# Substitutions in a minibinder against a LytTR family transcriptional regulator

The target is a LytTR family transcriptional regulator from Cytophagales.

Target sequence: MNPLLPLSNHTSPRTNQVATIRVNDPLYGWRTRSIHELVMIRGAKGYSWLHWRDGSRHIMAYTLKHYELQLPNAAYIRIHQNCLVNRAFVQKVQLTHKGPMLHLSSGEKVAVSRRRWVSVKRALNPNPWTGVVEDHVPSASFAASDLD

Starting binder: QEKEEQIKKKLQELMKLFLKILAPIFRKDGDEKTVVKFIESVVKLFLKNPKASKKELMKEVMQEFKKYFKNVDNKEVYDILQWFFNAFIKLISQ

This is the structural model for those sequences.
Amino acid sequence: MNPLLPLSNHTSPRTNQVATIRVNDPLYGWRTRSIHELVMIRGAKGYSWLHWRDGSRHIMAYTLKHYELQLPNAAYIRIHQNCLVNRAFVQKVQLTHKGPMLHLSSGEKVAVSRRRWVSVKRALNPNPWTGVVEDHVPSASFAASDLD
Amino acid sequence: QEKEEQIKKKLQELMKLFLKILAPIFRKDGDEKTVVKFIESVVKLFLKNPKASKKELMKEVMQEFKKYFKNVDNKEVYDILQWFFNAFIKLISQ
């Protein structure tokens, strides 16, 4: 049994395991599209709407949870029971009497559920001080945080 | 001829997707036969009017939907129908 090898000085992270999504396009059949063009996903029972940067939409017979499990959770934030948003497309947050609204670069405005606002706010405004230190080690492996 | 078969395959896949998404929505208010009749009616509308504008066809599709599903007044269903039949029109218009 090999002893634990020392960590490489150069980490070889696989930071982005899912970079594309397959969609069933009515004109072109199954196609692969980059997640960097995916603005948001709105889910319902038994299906989801995928909203793309070019303004197009695809409907897929998969749940929002199906996509949430595949997508990088650092890049895609669950803002509502039925909505995942790509943080790269969030232009601003508007606080309204009905709660927070995200304004997306697509022109779309989406509500953030009251229950999720604290976690969404944290995800949109990460600690600006990070130092360029890779071992800002996730503090817990014991499921207290969902980082590991 | 080969183009026609490719379009037919794509239409069949689109119809299968449509049924898969709509069936859970209509389980309580309609049976599968009603959904099939609605789809057949829409296909007949498109075949009868191959030169009609997309806007007019969609208006007629929404009227047909209301005939079959009077108790389903749901914006999400309208959005699904609009997307599906816009795709359908694009397929048959080549």

All structures and effects described here are computed predictions, and real binding may differ.

1. K10A with L91D is predicted to weaken binding greatly. In the starting binder, Lys10 on helix 1 hydrogen-bonds to the backbone of target Leu27, while Leu91 on helix 4 packs against that residue. The mutant has no reliable docked position. Alanine cannot donate the side-chain bond and aspartate puts a charge beside a hydrophobic residue, so either could be responsible.

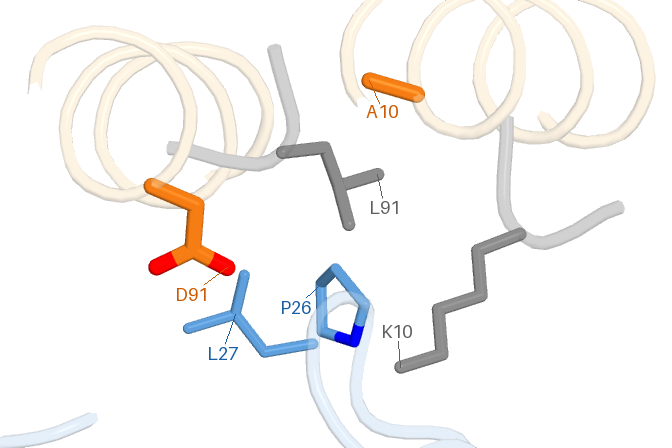
K10A and L91D are overlaid on the earlier pose near target Pro26 and Leu27, with old side chains gray, new ones orange and target residues blue. Throughout, dashed lines are the polar contacts of just the one model drawn; the text counts only contacts that most of the models share.

2. E76D with I80K brings a large predicted weakening of binding. On binder helix 4, Glu76 hydrogen-bonds to target Tyr47 and Trp49, and Ile80 rests on both rings and on target Ile59. The mutant's placement is uncertain. Aspartate keeps the acid, whereas lysine brings a charge into a hydrophobic patch, which makes it the likelier cause.

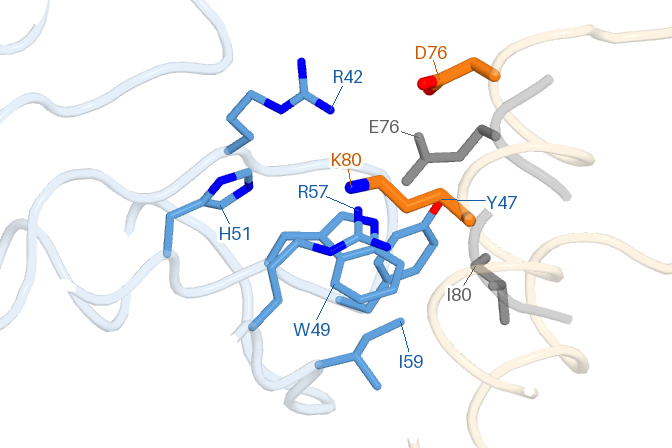
E76D and I80K are overlaid on the earlier pose near target Tyr47, Trp49 and Ile59.

3. K10Y and W83D together are expected to weaken binding sharply. Binder Trp83, on helix 4, lies against target Pro26, Trp49, Arg57, His58 and Ile59 and hydrogen-bonds to the Arg57 backbone. A small, charged aspartate probably cannot cover that surface, though Lys10 is lost too and no dependable complex emerges to separate the effects.

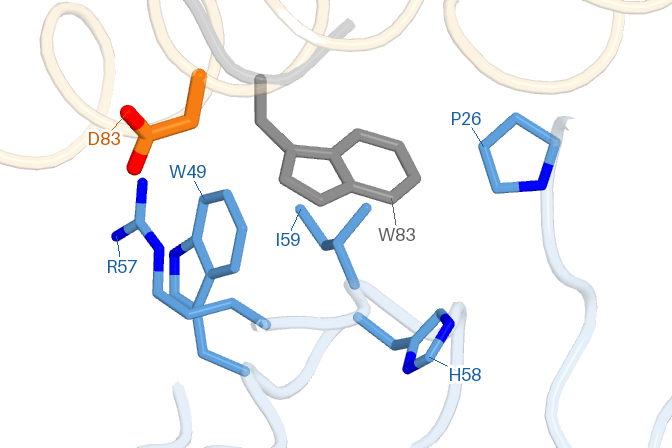
W83D is overlaid on the earlier pose among target Pro26, Trp49, Arg57, His58 and Ile59.

4. I25L with E76M is predicted to weaken binding. On binder helix 1, Leu25 packs against target Tyr47, which Ile25 only grazes. Met76 lies against target Ala44, Lys45 and Tyr47 but lacks the glutamate's hydrogen bonds, and binder Ile80 comes away from Tyr47 and Trp49. These losses seem to outweigh the gains, which include a salt bridge from binder Asp73 to target Lys45.

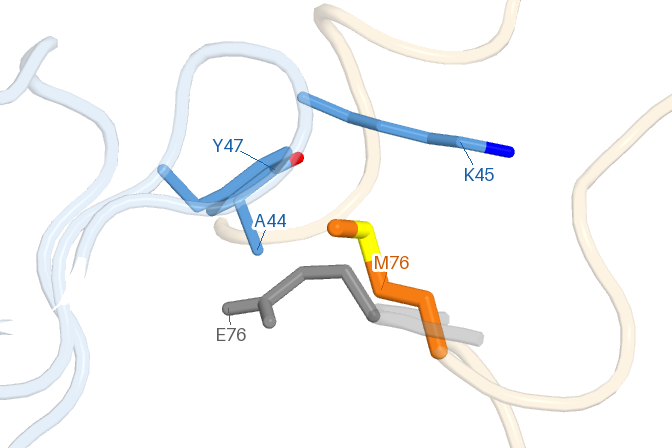
E76M appears beside target Ala44, Lys45 and Tyr47, with the old binder overlaid on the new pose.

5. With K20V and E76Y, predicted binding becomes far weaker. Lys20, on binder helix 1, packs against target Ala61, which the shorter valine may not reach. Tyrosine replaces the acid at 76 with a bulky ring that could crowd target Tyr47 and Trp49. Both explanations are tentative, since the mutant cannot be placed reliably.

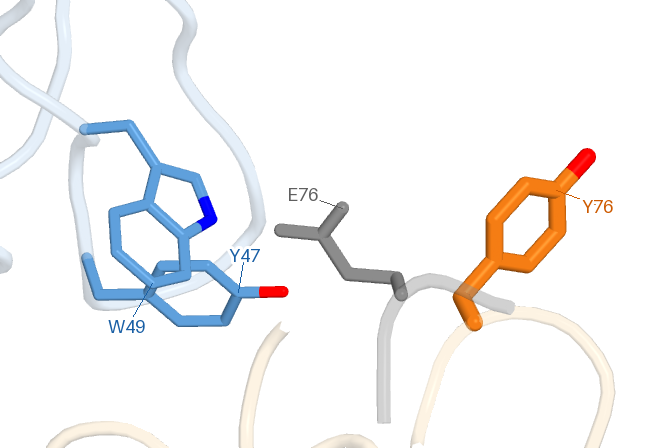
E76Y is overlaid on the earlier pose beside target Tyr47 and Trp49.

6. L17N plus I21A is predicted to weaken binding severely. On binder helix 1, Ile21 packs against target Tyr47 and Ile59, while Leu17 brushes Ile59 and Ala61. Making one polar and the other small plausibly strips this helix of hydrophobic surface that it needs, and the mutant finds no convincing fit.

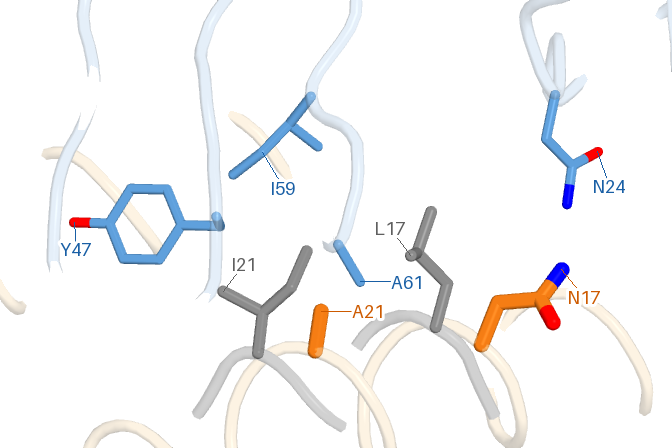
L17N and I21A are overlaid on the earlier pose near target Asn24, Tyr47, Ile59 and Ala61.

7. L14F and I80F give much weaker predicted binding. Leu14, on binder helix 1, sits against target Pro26, and Ile80 fits among target Tyr47, Trp49 and Ile59. Both positions stay hydrophobic, yet the docking becomes unreliable. This suggests that shape also matters, and that at least one site has no room for a ring.

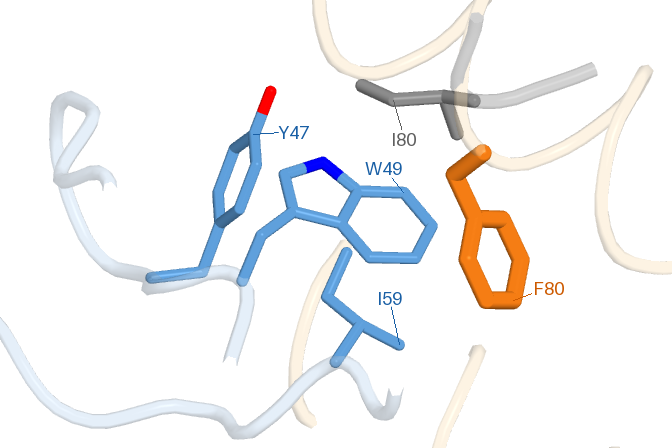
I80F is shown with target Tyr47, Trp49 and Ile59.

8. E13H with K90W is expected to weaken binding greatly. Glu13, on binder helix 1, has only glancing contact with target Asn24, and Lys90, on helix 4, lies along target Leu27. The mutant has no trustworthy pose. Tryptophan may be too bulky here, but these light contacts do not explain so large an effect.

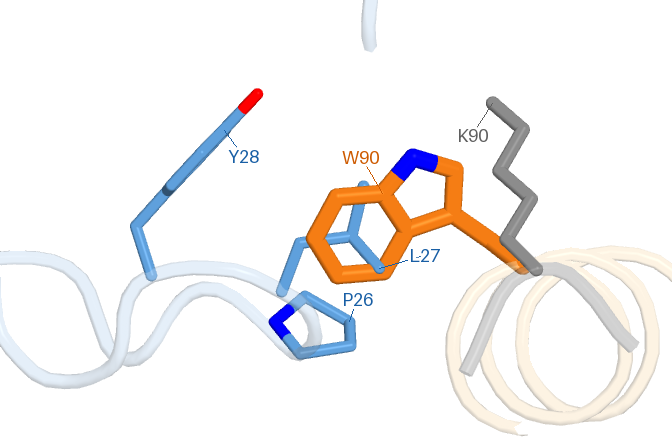
K90W is overlaid on the earlier pose near target Pro26, Leu27 and Tyr28.

9. For W83L with L91M, the prediction is much weaker binding. Methionine is a mild replacement for binder Leu91 beside target Leu27. Leucine at 83, however, lacks both the broad ring that spans target Pro26, Trp49 and Ile59 and the donor for the Arg57 backbone. That loss is the more plausible cause, although the mutant's contacts are uncertain.

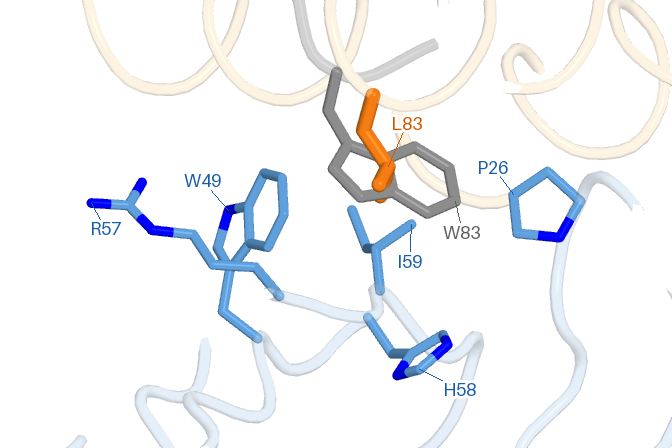
W83L is shown among target Pro26, Trp49, Arg57, His58 and Ile59.

10. E13K and E76S are predicted to weaken binding drastically. The first reverses a binder charge near target Asn24. The second leaves a short, neutral hydroxyl that may be unable to bridge target Tyr47 and Trp49 as the glutamate does. No clear binding mode remains to show which matters more.

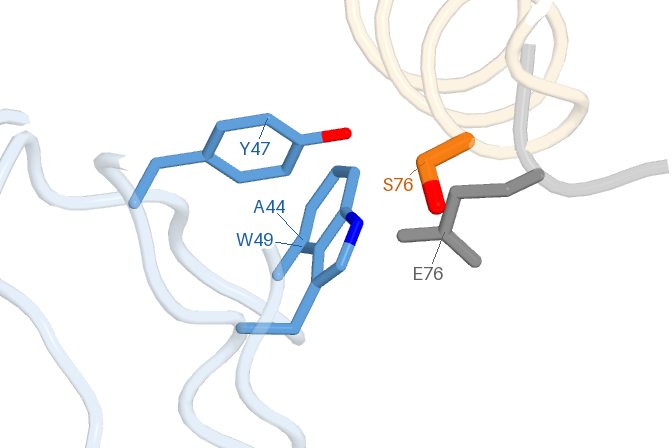
E76S is shown with target Ala44, Tyr47 and Trp49.

11. E76T with L91P also greatly weakens predicted binding. Threonine removes the binder's acid facing target Tyr47 and Trp49. Proline takes away the leucine that meets target Leu27 and, having no backbone NH, may distort the end of helix 4. The mutant does not dock convincingly.

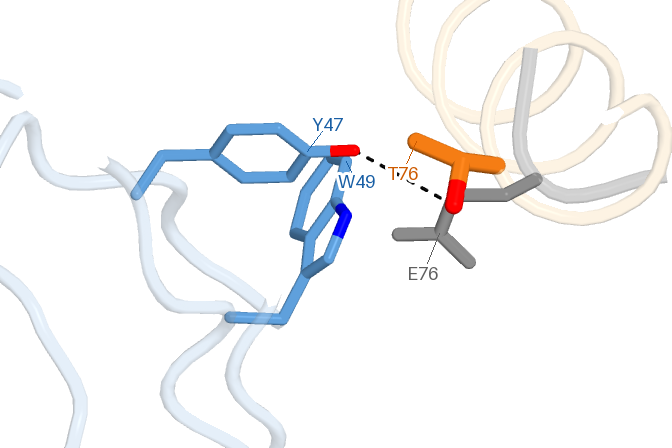
E76T is shown beside target Tyr47 and Trp49.

12. E76D with K90R leaves predicted binding about the same, and the starting design remains the running best. Binder Asp76 still packs against and hydrogen-bonds to target Tyr47, though the bond to Trp49 is absent. Arg90 lies along target Leu27 as lysine does. Both substitutions keep their charge and appear tolerated, which points to I80K as the main problem in mutant 2.

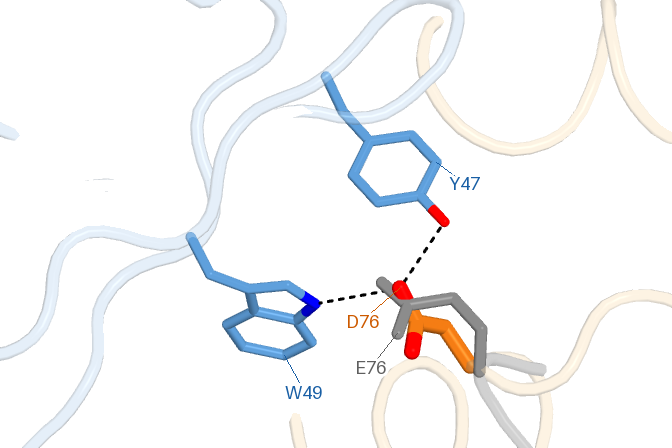
E76D is shown beside target Tyr47 and Trp49.

13. K10P with E76K is expected to weaken binding. Binder Pro10 loses the hydrogen bond to the target Leu27 backbone and only skims Pro26. Lys76 hardly meets target Tyr47 and bonds to neither ring. The complex still forms in the prediction, so these polar contacts seem helpful without being indispensable.

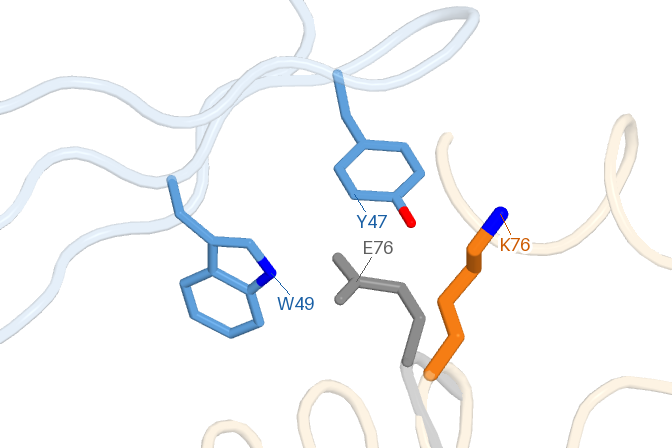
E76K is shown beside target Tyr47 and Trp49.

14. I21M and I80G cause a steep fall in predicted binding strength. The two binder isoleucines meet target Tyr47 and Ile59 from different helices. Methionine stays hydrophobic, but glycine removes a whole side chain and tends to loosen a helix. It is the stronger suspect, though the mutant has no settled position to confirm this.

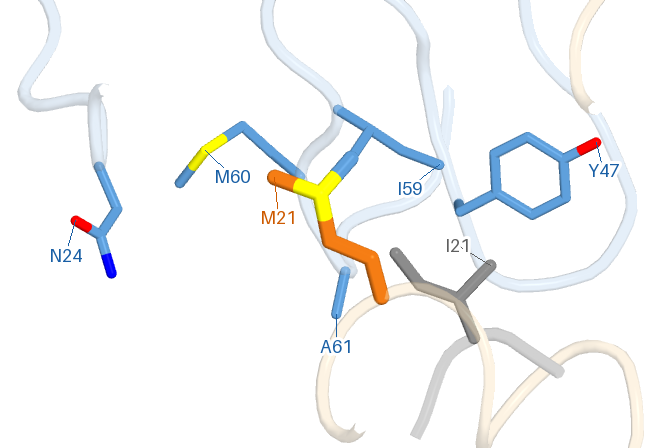
I21M is shown with target Asn24, Tyr47, Ile59, Met60 and Ala61.

15. E76D with W83Y is predicted to strengthen binding, and this mutant becomes the running best. Binder Tyr83 keeps the packing against target Pro26, Trp49, His58 and Ile59, and hydrogen-bonds to the backbone of Ile59 instead of Arg57. Asp76 bonds to both target Tyr47 and Trp49, while binder Ile80 loses touch with Trp49. Since E76D makes little difference in mutant 12, tyrosine may supply the gain by pairing a flat ring with a well-placed hydroxyl, but it is not tested alone.

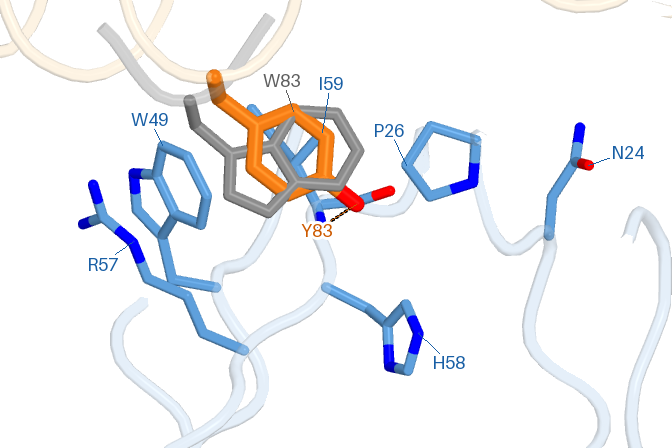
W83Y is shown among target Pro26, Trp49, Arg57, His58 and Ile59.

16. D76N with F84V is predicted to weaken binding relative to the new running best. Binder Asn76 only brushes target Ala44 and Tyr47, without the aspartate's hydrogen bonds, and Val84 on helix 4 loses the phenylalanine's packing against target Ile59. The binder shifts: Leu14, Lys20 and Ile21 lose contacts, while Leu17 reaches target Pro26 and Tyr83 reaches target Arg57. The missing charge, the missing ring or both may unseat it.

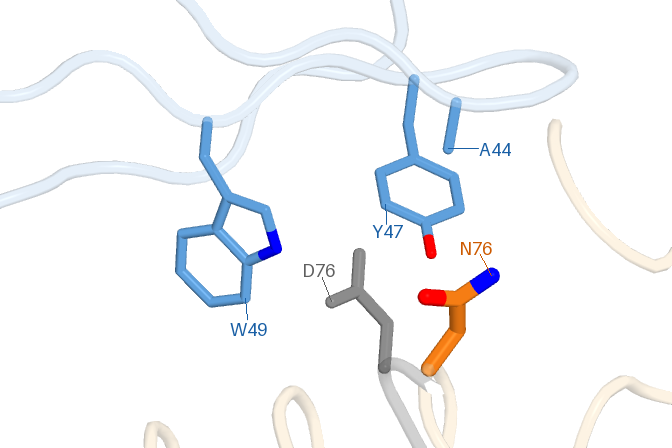
D76N is shown with target Ala44, Tyr47 and Trp49.

17. P24N and R27G strengthen predicted binding, and both join the running best. Neither binder Pro24, in helix 1, nor Arg27, in the following loop, holds a lasting target contact. The binder's new Asn24 packs against target Gly46 and hydrogen-bonds to its backbone, while Gly27 stays out of the interface. Binder Lys10 gains packing with target Leu27 and Tyr28, and Glu13 gains a backbone hydrogen bond with target Asn24. The Asp76 bond to target Trp49 and the Leu91 contact with target Leu27 are lost. The new amide is a plausible source of the gain, though removing proline or adding glycine may also help helix 1 settle.

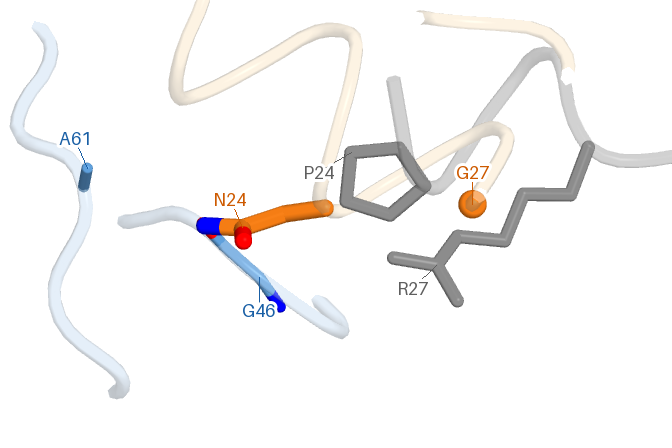
P24N and R27G are shown with target Gly46 and Ala61.

18. E13R with L91V produces little change in predicted binding, and neither is kept. Binder Arg13 gives up the glutamate's hydrogen bond and packing with target Trp30, bonding instead to target Asn24 and the backbone of Asp25 and Pro26. Val91 only grazes target Pro26, where leucine packs. Binder Lys10 and Leu17 also lose packing, so gains and losses appear to cancel.

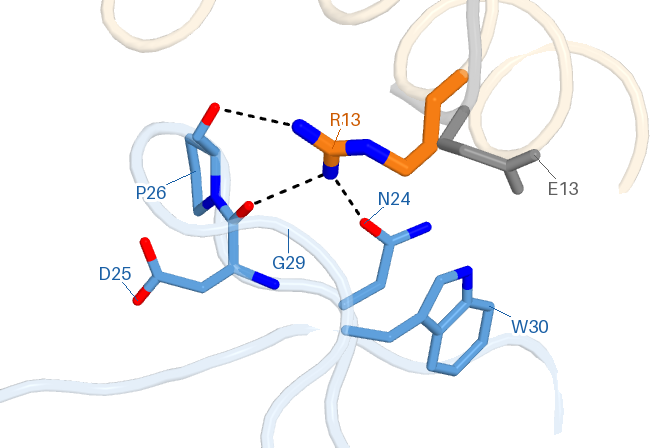
E13R is shown with target Asn24, Asp25, Pro26, Gly29 and Trp30.

The best design overall is mutant 17, carrying P24N, R27G, E76D and W83Y. Its interface is modelled with confidence, and it is predicted to bind far more strongly than the starting design.

Final binder: QEKEEQIKKKLQELMKLFLKILANIFGKDGDEKTVVKFIESVVKLFLKNPKASKKELMKEVMQEFKKYFKNVDNKDVYDILQYFFNAFIKLISQ

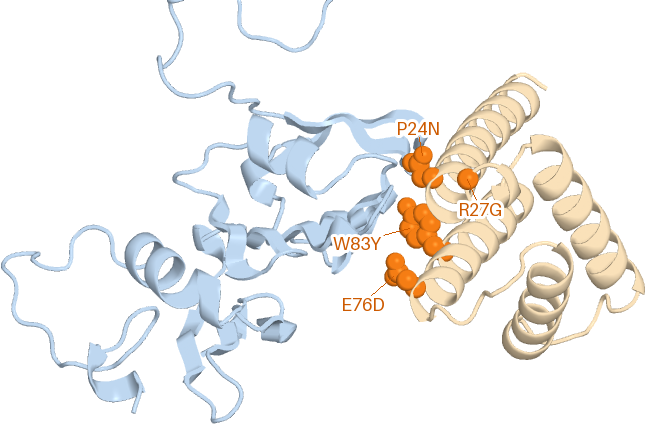
The final complex shows the target in pale blue, the binder in pale orange and the side chains that differ from the start as orange spheres.

The predictions favor a binder whose helices 1 and 4 cover the target's hydrophobic surface at Pro26, Tyr47, Trp49 and Ile59. At its center, they favor an aromatic residue with a hydrogen-bond donor at binder position 83, with tyrosine in the best design. Around it sit isoleucines at 21 and 80, leucines at 14, 17 and 91, and phenylalanine at 84.

At the edges, they favor an acid at binder position 76 facing target Tyr47, asparagine at 24 for the target Gly46 backbone, and lysine at 10 for the target Leu27 backbone. Position 90 appears to accept lysine or arginine, and position 13 glutamate or arginine.

Because every substitution is tested in a pair, the cautions are inferences. The predictions argue against replacing the acid at 76 with a neutral or basic residue, removing the ring at 83 or 84, putting a charge, glycine or a bulky ring at 80, and making 17 and 21 polar or small.